A nanobody against an Austropuccinia psidii gag domain protein

The starting design is a 126-residue nanobody (VHH) that sits with all three CDR loops against a mostly helical surface of its target, the retrotransposon gag domain-containing protein of Austropuccinia psidii MF-1. All structures and outcomes here are computed rather than measured, from predicted complexes assessed at the interface.

The target sequence, which may be one domain of the protein: MGKELLKEVPKIKECPHFSGEGEYDHMEFIRGIDRIKEDFELPERLVTSRFNAFFTKSAHRWYIKLRQAYEHQSWTWWKTQIINKWANDAWMVKVETAFESAKFNADEEKALPWFCQQKDRLTALYPDMSEFMIHRKILKQCGGDLEHAVKRRTTEQSSAEDIINILEEVTTRTKNVLVG

The starting nanobody, numbered sequentially like the target and not by an antibody scheme: QVQLVESGGGPVEAGGSLRLSCAASGRTRRIQAMAWFRQAPGKEREFLSVLFWSSGRISIADSVKGRFTMSRDPAKITVYLQMNGLKPEDTAVYYCAATAYLSRDTKVRPEDFLDWGQGTQVTVSS

Modelled complex:
């Protein structure tokens, strides 16, 4: 490890941090660290040696206890411990329930924040699911008429932005007719 | 915490076929992905295929695409590697591996897997 490797390693403040207190930030943390490790070709030791700074709040207390009991563990081992603690069966049921219960209500919320929140839930639950399948699952939470109206105007290539714009257009037109 | 047991290896003639099995036991509900690797003498472990358990999605390495296929039996938490058109250069120890999380956006590498089987020998004679 020379000085040039240190120049190319991202600064601690530029790396993901994990508090253990968010609903799905453990998955975001894991994904972020995996991305940085791949992008910068970081050796294992440069990832794990920085954990004391990456873990904050309750995750930091958990990390300290685990580090004292288990020395010299790989990033893959730590990923497994994080998953066991924060992505357990209870968490999965909680996030699945939040997704299923959050039907889109155009009278009470905007499409953009609703769609993005639903996408965050599904992405955390199903990291290997395609964008197209995620979008189709979200649209089912709109109800039959709205779901079909949006699906009719979208394809496998439609972006989240495209879908949100169509959803906003359809719900705005419906509101104008009913309010009229 | 997961035990993996491979089976189905052995000697086979060039052009022949084998089907490898890997049965998982223990804390299997944490398995997000299962993969096949192989290691020829004097070489590093080579990625062959991976299956993501929840979606059923499979990715196969270009070097064996068209000859090898991967499948699963979800009732038994078992994965299979069907190997057709075997060549002497396929001679290796074949390993099954499992992990709690694997990013679909990065390379699949041996270091991404915590749980490994002991391996099964495949020997292809000409």
């Amino acid at each position: 490890m020379g000085k040039e490797l240190l120049k190319e390693v991202p600064k601690i403040k530029e790396c993901p941090h994990f508090s253990g207190e968010g609903e799905y930030d453990h998955m975001e943390f894991i994904r972020g660290i995996d991305r940085i490790k791949e992008d910068f070709e970081l050796p294992e030791r440069l990832v794990t040696s920085r954990f004391n700074a990456f873990f904050t709040k309750s995750a930091h207390r958990w990390y300290i206890k685990l580090r004292q009991a288990y020395e010299h563990q790989s990033w893959t081992w730590w990923k497994t411990q994080i998953i066991n603690k924060w992505a357990n069966d209870a968490w999965m049921v909680k996030v699945e329930t939040a997704f299923e219960s959050a039907k889109f209500n155009a009278d009470e919320e905007k499409a953009l924040p609703w769609f993005c929140q639903q996408k965050d839930r599904l992405t955390a639950l199903y990291p290997d699911m395609s964008e197209f399948m995620i979008h189709r699952k979200i649209l089912k939470q709109c109800g039959g008429d709205l779901e079909h109206a949006v699906k009719r105007r979208t394809t496998e290539q439609s972006s989240a932005e495209d879908i949100i714009n169509i959803l906003e257009e359809v719900t705005t037109r419906t509101k104008n007719v009913l309010v009229g | 915490q997961v035990q993996l047991v491979e089976s189905g290896g052995g000697p086979v003639e060039a052009g022949g076929s084998l089907r490898l099995s890997c049965a998982a036991s223990g804390r299997t509900r944490r398995i997000q992905a299962m993969a096949w690797f192989r290691q020829a003498p004097g070489k590093e472990r080579e990625f062959l295929s991976v299956l993501f358990w929840s979606s059923g999605r499979i990715s196969i390495a270009d070097s064996v695409k068209g000859r090898f296929t991967m499948s699963r039996d979800p009732a038994k938490i078992t994965v299979y590697l069907q190997m057709n058109g075997l060549k002497p250069e396929d001679t290796a120890v074949y390993y099954c591996a499992a992990t709690a999380y694997l990013s679909r956006d990065t390379k699949v590498r041996p270091e991404d897997f915590l749980d490994w089987g002991q391996g099964t020998q495949v020997t292809v004679s000409s």

In CDR1, R29 forms a salt bridge with target D89, and R30 hydrogen bonds to target N84. In CDR2, F52, S54 and S55 gather around target D128. CDR3 lays Y101 against target M27, I30 and P127, A100 against target T80, and L114 against target W77 and T80. Its charged residues add salt bridges: D105 to target R35, R109 to target E38 and E111 to target K37.

Each trial makes substitutions in the reference, meaning the best design so far, and is compared with it. The starting design is the first reference.

Trial 1. If we introduce S54A+Y101E, the prediction is much looser binding. In the reference, S54 hydrogen bonds to target D128 and Y101 fills a largely nonpolar site. The variant has no reliable pose. Alanine cannot make that hydrogen bond, and glutamate brings a charge toward hydrophobic residues, so either could be responsible.

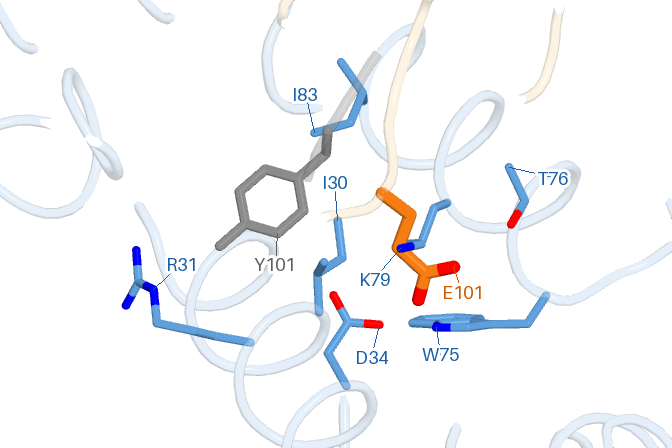
Y101E laid onto the reference pose near target I30, R31, D34 and K79, with the old side chain gray, the new one orange and target residues blue. Dashes in these pictures mark polar contacts in a single prediction; a bond that most other predictions lack is treated as absent in the text.

Trial 2. Summary for S103I+F113V: a large predicted setback. Binder S103 only grazes target D34, and binder F113 only grazes target T76, yet the variant cannot be placed with confidence. Such light contacts do not explain the loss.

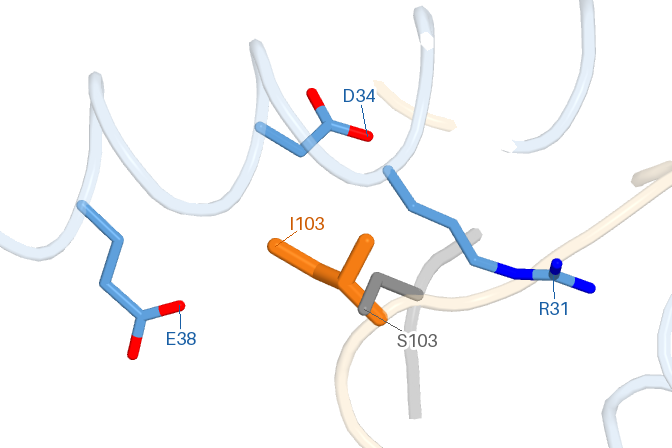
S103I with target R31, D34 and E38.

Trial 3. Should S103D be adopted, the target is expected to be held about as tightly. The aspartate puts a negative charge near target D34, which would ordinarily be unfavorable, but the position seems to tolerate it. With no gain, the serine stays.

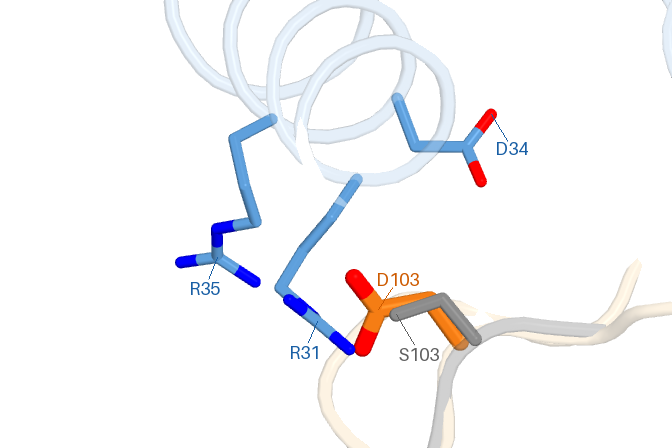
S103D with target R31, D34 and R35.

Trial 4. After K107N+F113W, the binder is predicted to bind far more loosely. The original side chains merely brush target E38 and T76, respectively, and no dependable pose emerges without them. Both pairs that alter F113 fare badly, so it may support the shape of CDR3, although neither trial isolates it.

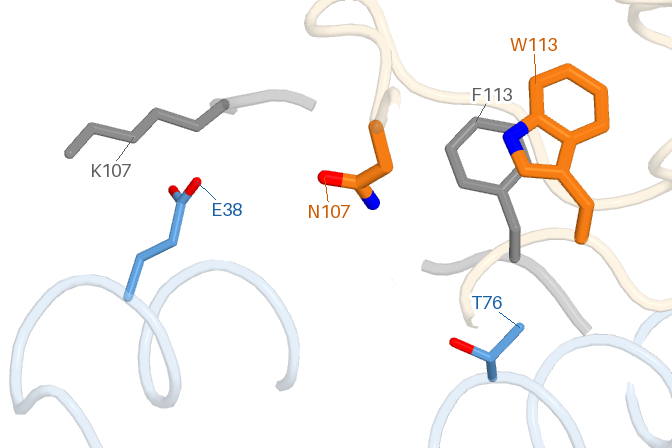
F113W and K107N with target T76 and E38.

Trial 5. Incorporating T99R+R104L sharply reduces predicted affinity. Binder T99 has little contact with target T76, while binder R104 hydrogen bonds to the backbone of target D128 and M129. A leucine side chain cannot form those bonds, and arginine may be too large for position 99. The variant's placement is too uncertain to check either idea.

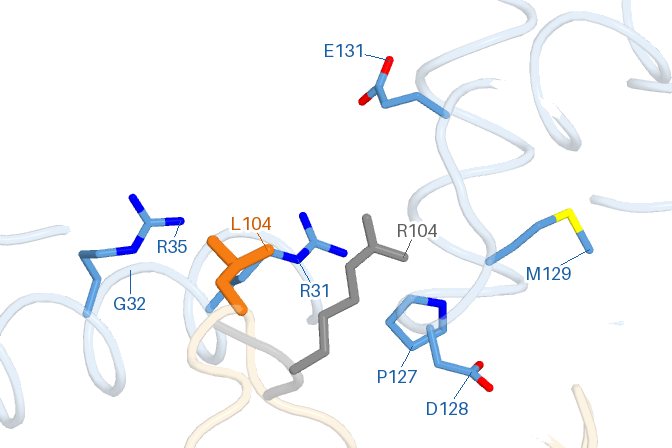
R104L laid onto the reference pose near target R35, P127, D128 and M129.

Trial 6. If we introduce L114F, modelled binding becomes much looser. The leucine rests against target W77 and T80, and this substitution alone leaves the complex without a credible pose. Phenylalanine is also hydrophobic, which suggests that size and shape matter here: a rigid ring may not fit where a branched chain does.

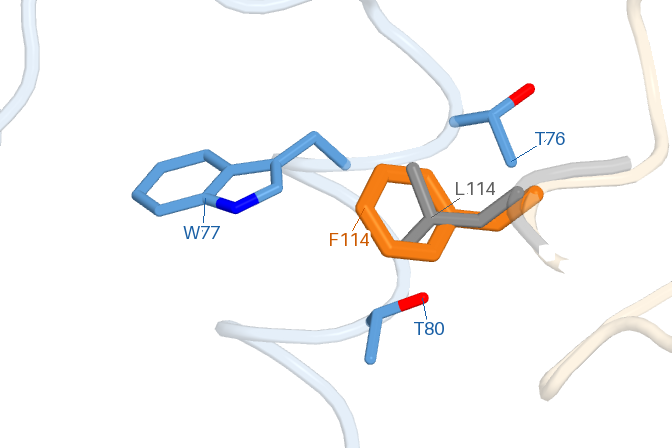
L114F with target T76, W77 and T80.

Trial 7. Summary for F52Y: a neutral change in the prediction. Tyrosine lies against target D128 as phenylalanine does, and its hydroxyl has no apparent benefit. Elsewhere, binder E111 loses both its salt bridge to target K37 and its unfavorable proximity to target E44. The reference keeps F52.

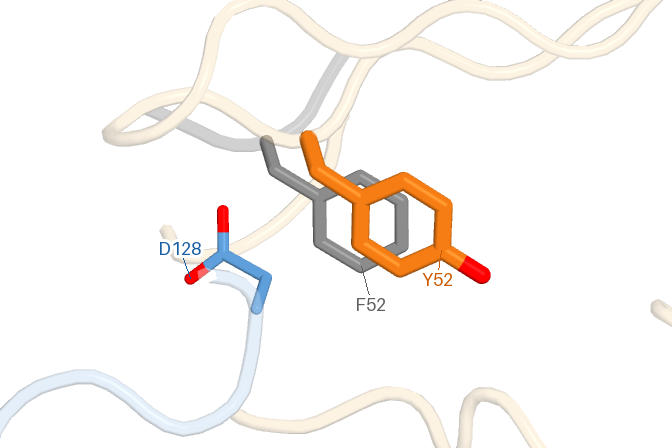
F52Y with target D128.

Trial 8. Should K107I+L114H be adopted, the target is predicted to be held far more weakly. The pair removes a lysine at the fringe of target E38 and the leucine against target W77 and T80, and it yields no trustworthy pose. Another ring at 114 echoes trial 6, but K107I may also contribute.

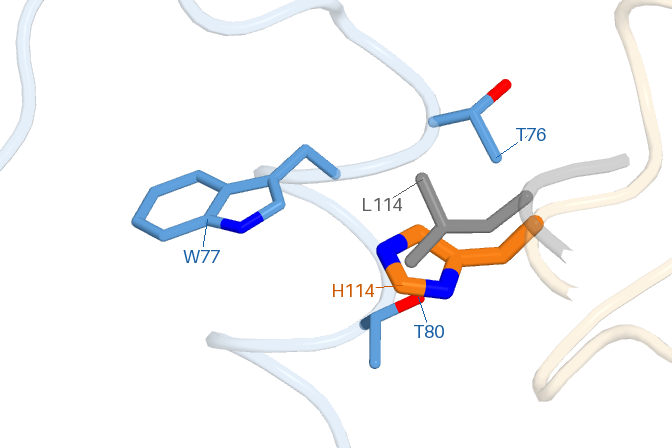
L114H with target T76, W77 and T80.

Trial 9. After Y101R+R109F, the binder is expected to bind much more loosely. Binder Y101 normally covers target M27, I30 and P127, and binder R109 pairs with target E38 while lying near the like-charged target K37. The model finds no convincing arrangement for the variant. A charge in the nonpolar site and the loss of a salt bridge are both plausible causes.

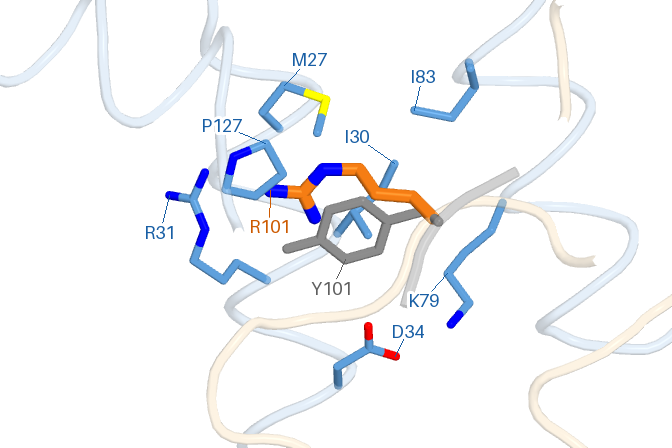
Y101R laid onto the reference pose near target M27, I30, K79 and P127.

Trial 10. Incorporating K107R leaves predicted affinity essentially unaltered. Arginine keeps the positive charge and, like lysine, makes only glancing contact with target E38. It is not carried forward.

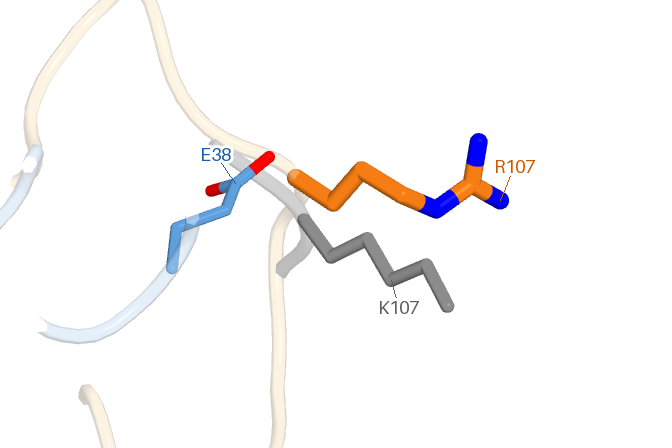
K107R with target E38.

Trial 11. If we introduce S55H+L114P, computed binding is much looser. Binder H55 touches target M129 in place of the serine's hydrogen bond to target D128, and binder P114 touches target T76 instead of W77 and T80. Binder R104 gains a backbone hydrogen bond with target P127, but binder S54 loses its bond to target D128 and binder R109 its salt bridge to target E38. Proline may distort CDR3, though its effect cannot be separated from the histidine's.

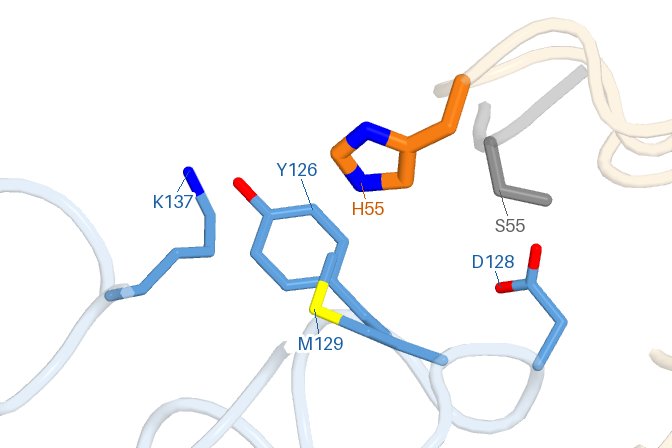
S55H with target Y126, D128 and M129.

Trial 12. Summary for S54R+S103F: a predicted improvement. Binder R54 gives up the serine's hydrogen bond to target D128, reaches target E96 to form a salt bridge, and lies along target L125 and Y126. Binder F103 packs against target R31 and P127, where serine contributed little. Binder R57 also gains a salt bridge to target D128, and binder Y101 now touches target K79. In exchange, binder R104 loses its bonds to the backbone of target D128 and M129, and binder T106 leaves target E38. The larger side chains appear to reach unused surface, but the credit belongs to the pair, which becomes the new reference.

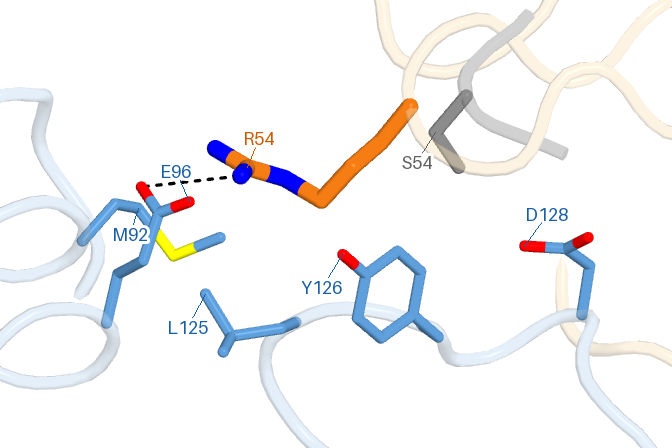
S54R with target E96, L125, Y126 and D128.

Trial 13. Should F52L be adopted, the model expects the target to be held more weakly. Leucine still touches target D128, but packing is lost between binder R29 and target D89, binder Q32 and target P127, and binder R54 and target L125. Since tyrosine is tolerated in trial 7, an aromatic ring here may help seat the surrounding loops.

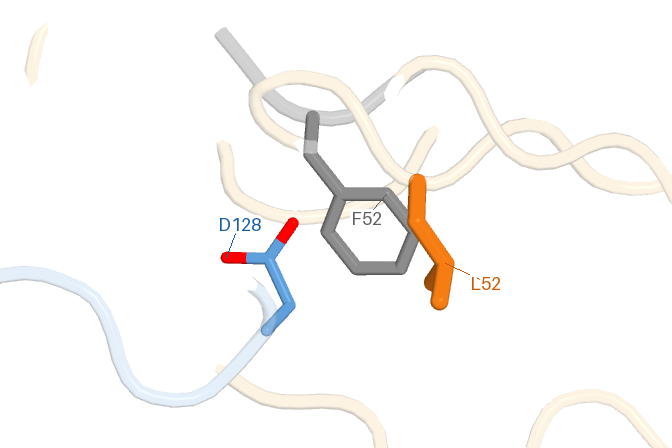
F52L with target D128.

Trial 14. After E111D, the binder is predicted to bind tighter. The shorter side chain loses the salt bridge to target K37 but also withdraws from the like-charged target E44, and the backbone hydrogen bond to target T76 remains. Relief of repulsion may outweigh the lost bridge, although the same exchange in trial 7 comes with no gain, so it is at best a partial explanation. The reference now carries S54R+S103F+E111D.

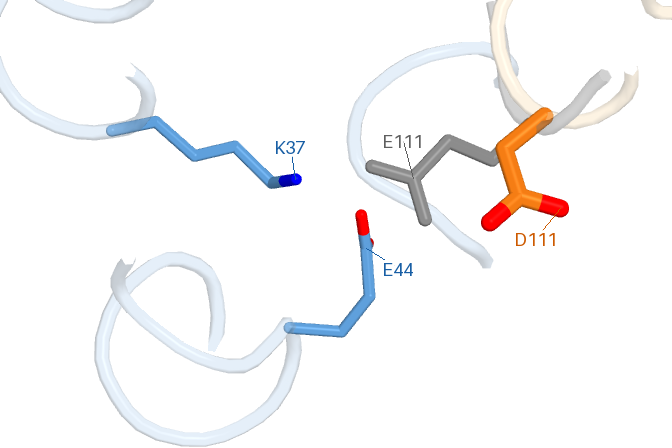
E111D with target K37 and E44.

Trial 15. Incorporating Y101M greatly reduces predicted affinity. The tyrosine contacts target M27, I30, K79 and P127, and with methionine the binder has no well-defined position. This isolates 101 and suggests that hydrophobicity is not enough: the site seems to need the broad, rigid ring or its hydroxyl, in keeping with trials 1 and 9.

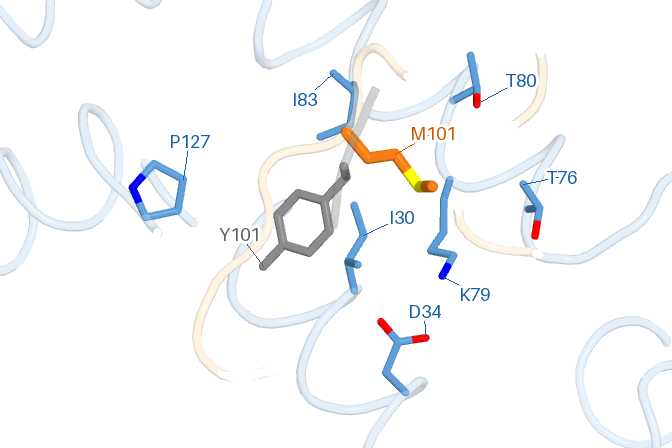
Y101M with target I30, K79, T80 and P127.

Trial 16. If we introduce R104G, looser binding is predicted. In the current reference, binder R104 forms a salt bridge with target E38. Glycine instead makes a backbone hydrogen bond with target P127, and binder F103 gains contact with target I30 and R31. These apparently do not repay the lost charge pair, and glycine may also make the loop more flexible.

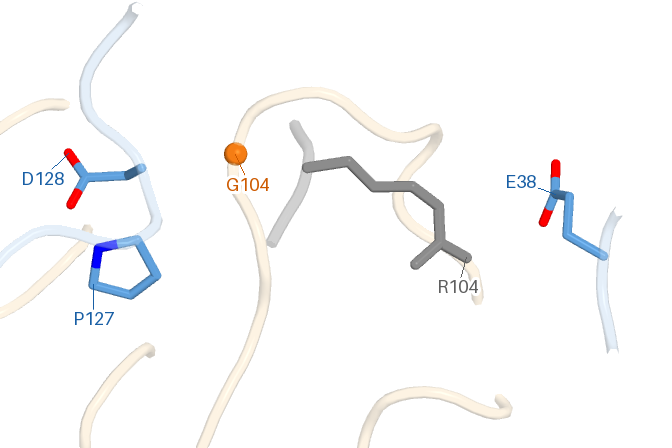
R104G with target E38, P127 and D128.

Trial 17. Summary for F52S+S55F: a large setback in predicted binding. Binder S52 adds a hydrogen bond to target D128, while binder F55 loses one and spreads over target Y126, D128 and M129. Binder Q32, F103 and R104 gain contacts too. However, binder R54 loses target E96 and L125, and binder R29 stops packing against target D89. The disturbance resembles trial 13, suggesting that a ring at 55 cannot replace one at 52, though either substitution could be at fault.

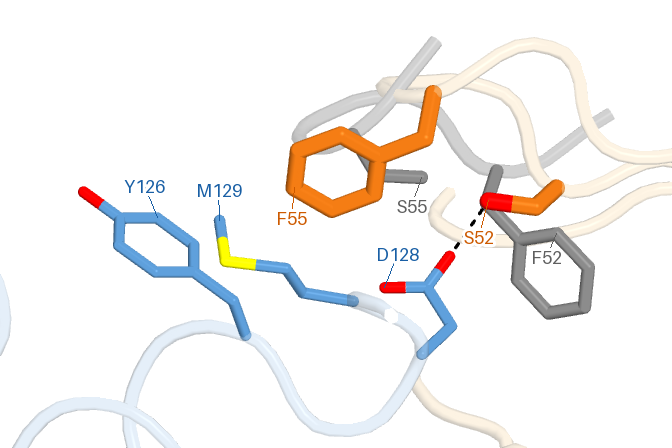
S55F and F52S with target Y126, D128 and M129.

The best design overall is the reference from trial 14, S54R+S103F+E111D. It has a confidently modelled interface and is predicted to bind far better than the start.

Its sequence: QVQLVESGGGPVEAGGSLRLSCAASGRTRRIQAMAWFRQAPGKEREFLSVLFWRSGRISIADSVKGRFTMSRDPAKITVYLQMNGLKPEDTAVYYCAATAYLFRDTKVRPDDFLDWGQGTQVTVSS

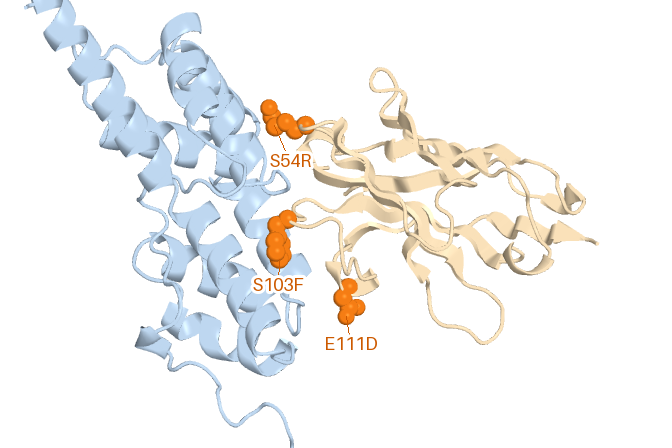
The whole final complex, with the target pale blue, the binder pale orange and side chains that differ from the start as orange spheres.

The predictions favor a binder that keeps tyrosine at 101, against target M27, I30, K79 and P127, and leucine at 114, against target T76, W77 and T80. Around target D128 they favor an aromatic residue at binder position 52, with serine at 55, glutamine at 32 and arginine at 57 supplying polar contacts. The target's acidic residues pair with binder arginines: R29 with D89, R54 with E96, and R104 and R109 with E38, though only R104 is tested alone. R54 is favored together with F103, whose ring ends up against target D34, and at binder position 111 the shorter aspartate is preferred to glutamate.

The changes to avoid, by these predictions, are methionine at 101, phenylalanine at 114, leucine at 52 and glycine at 104. Charges at 101, other replacements at 114, bulky residues at 55 and changes at 113 are also suspect, but that evidence comes only from paired substitutions.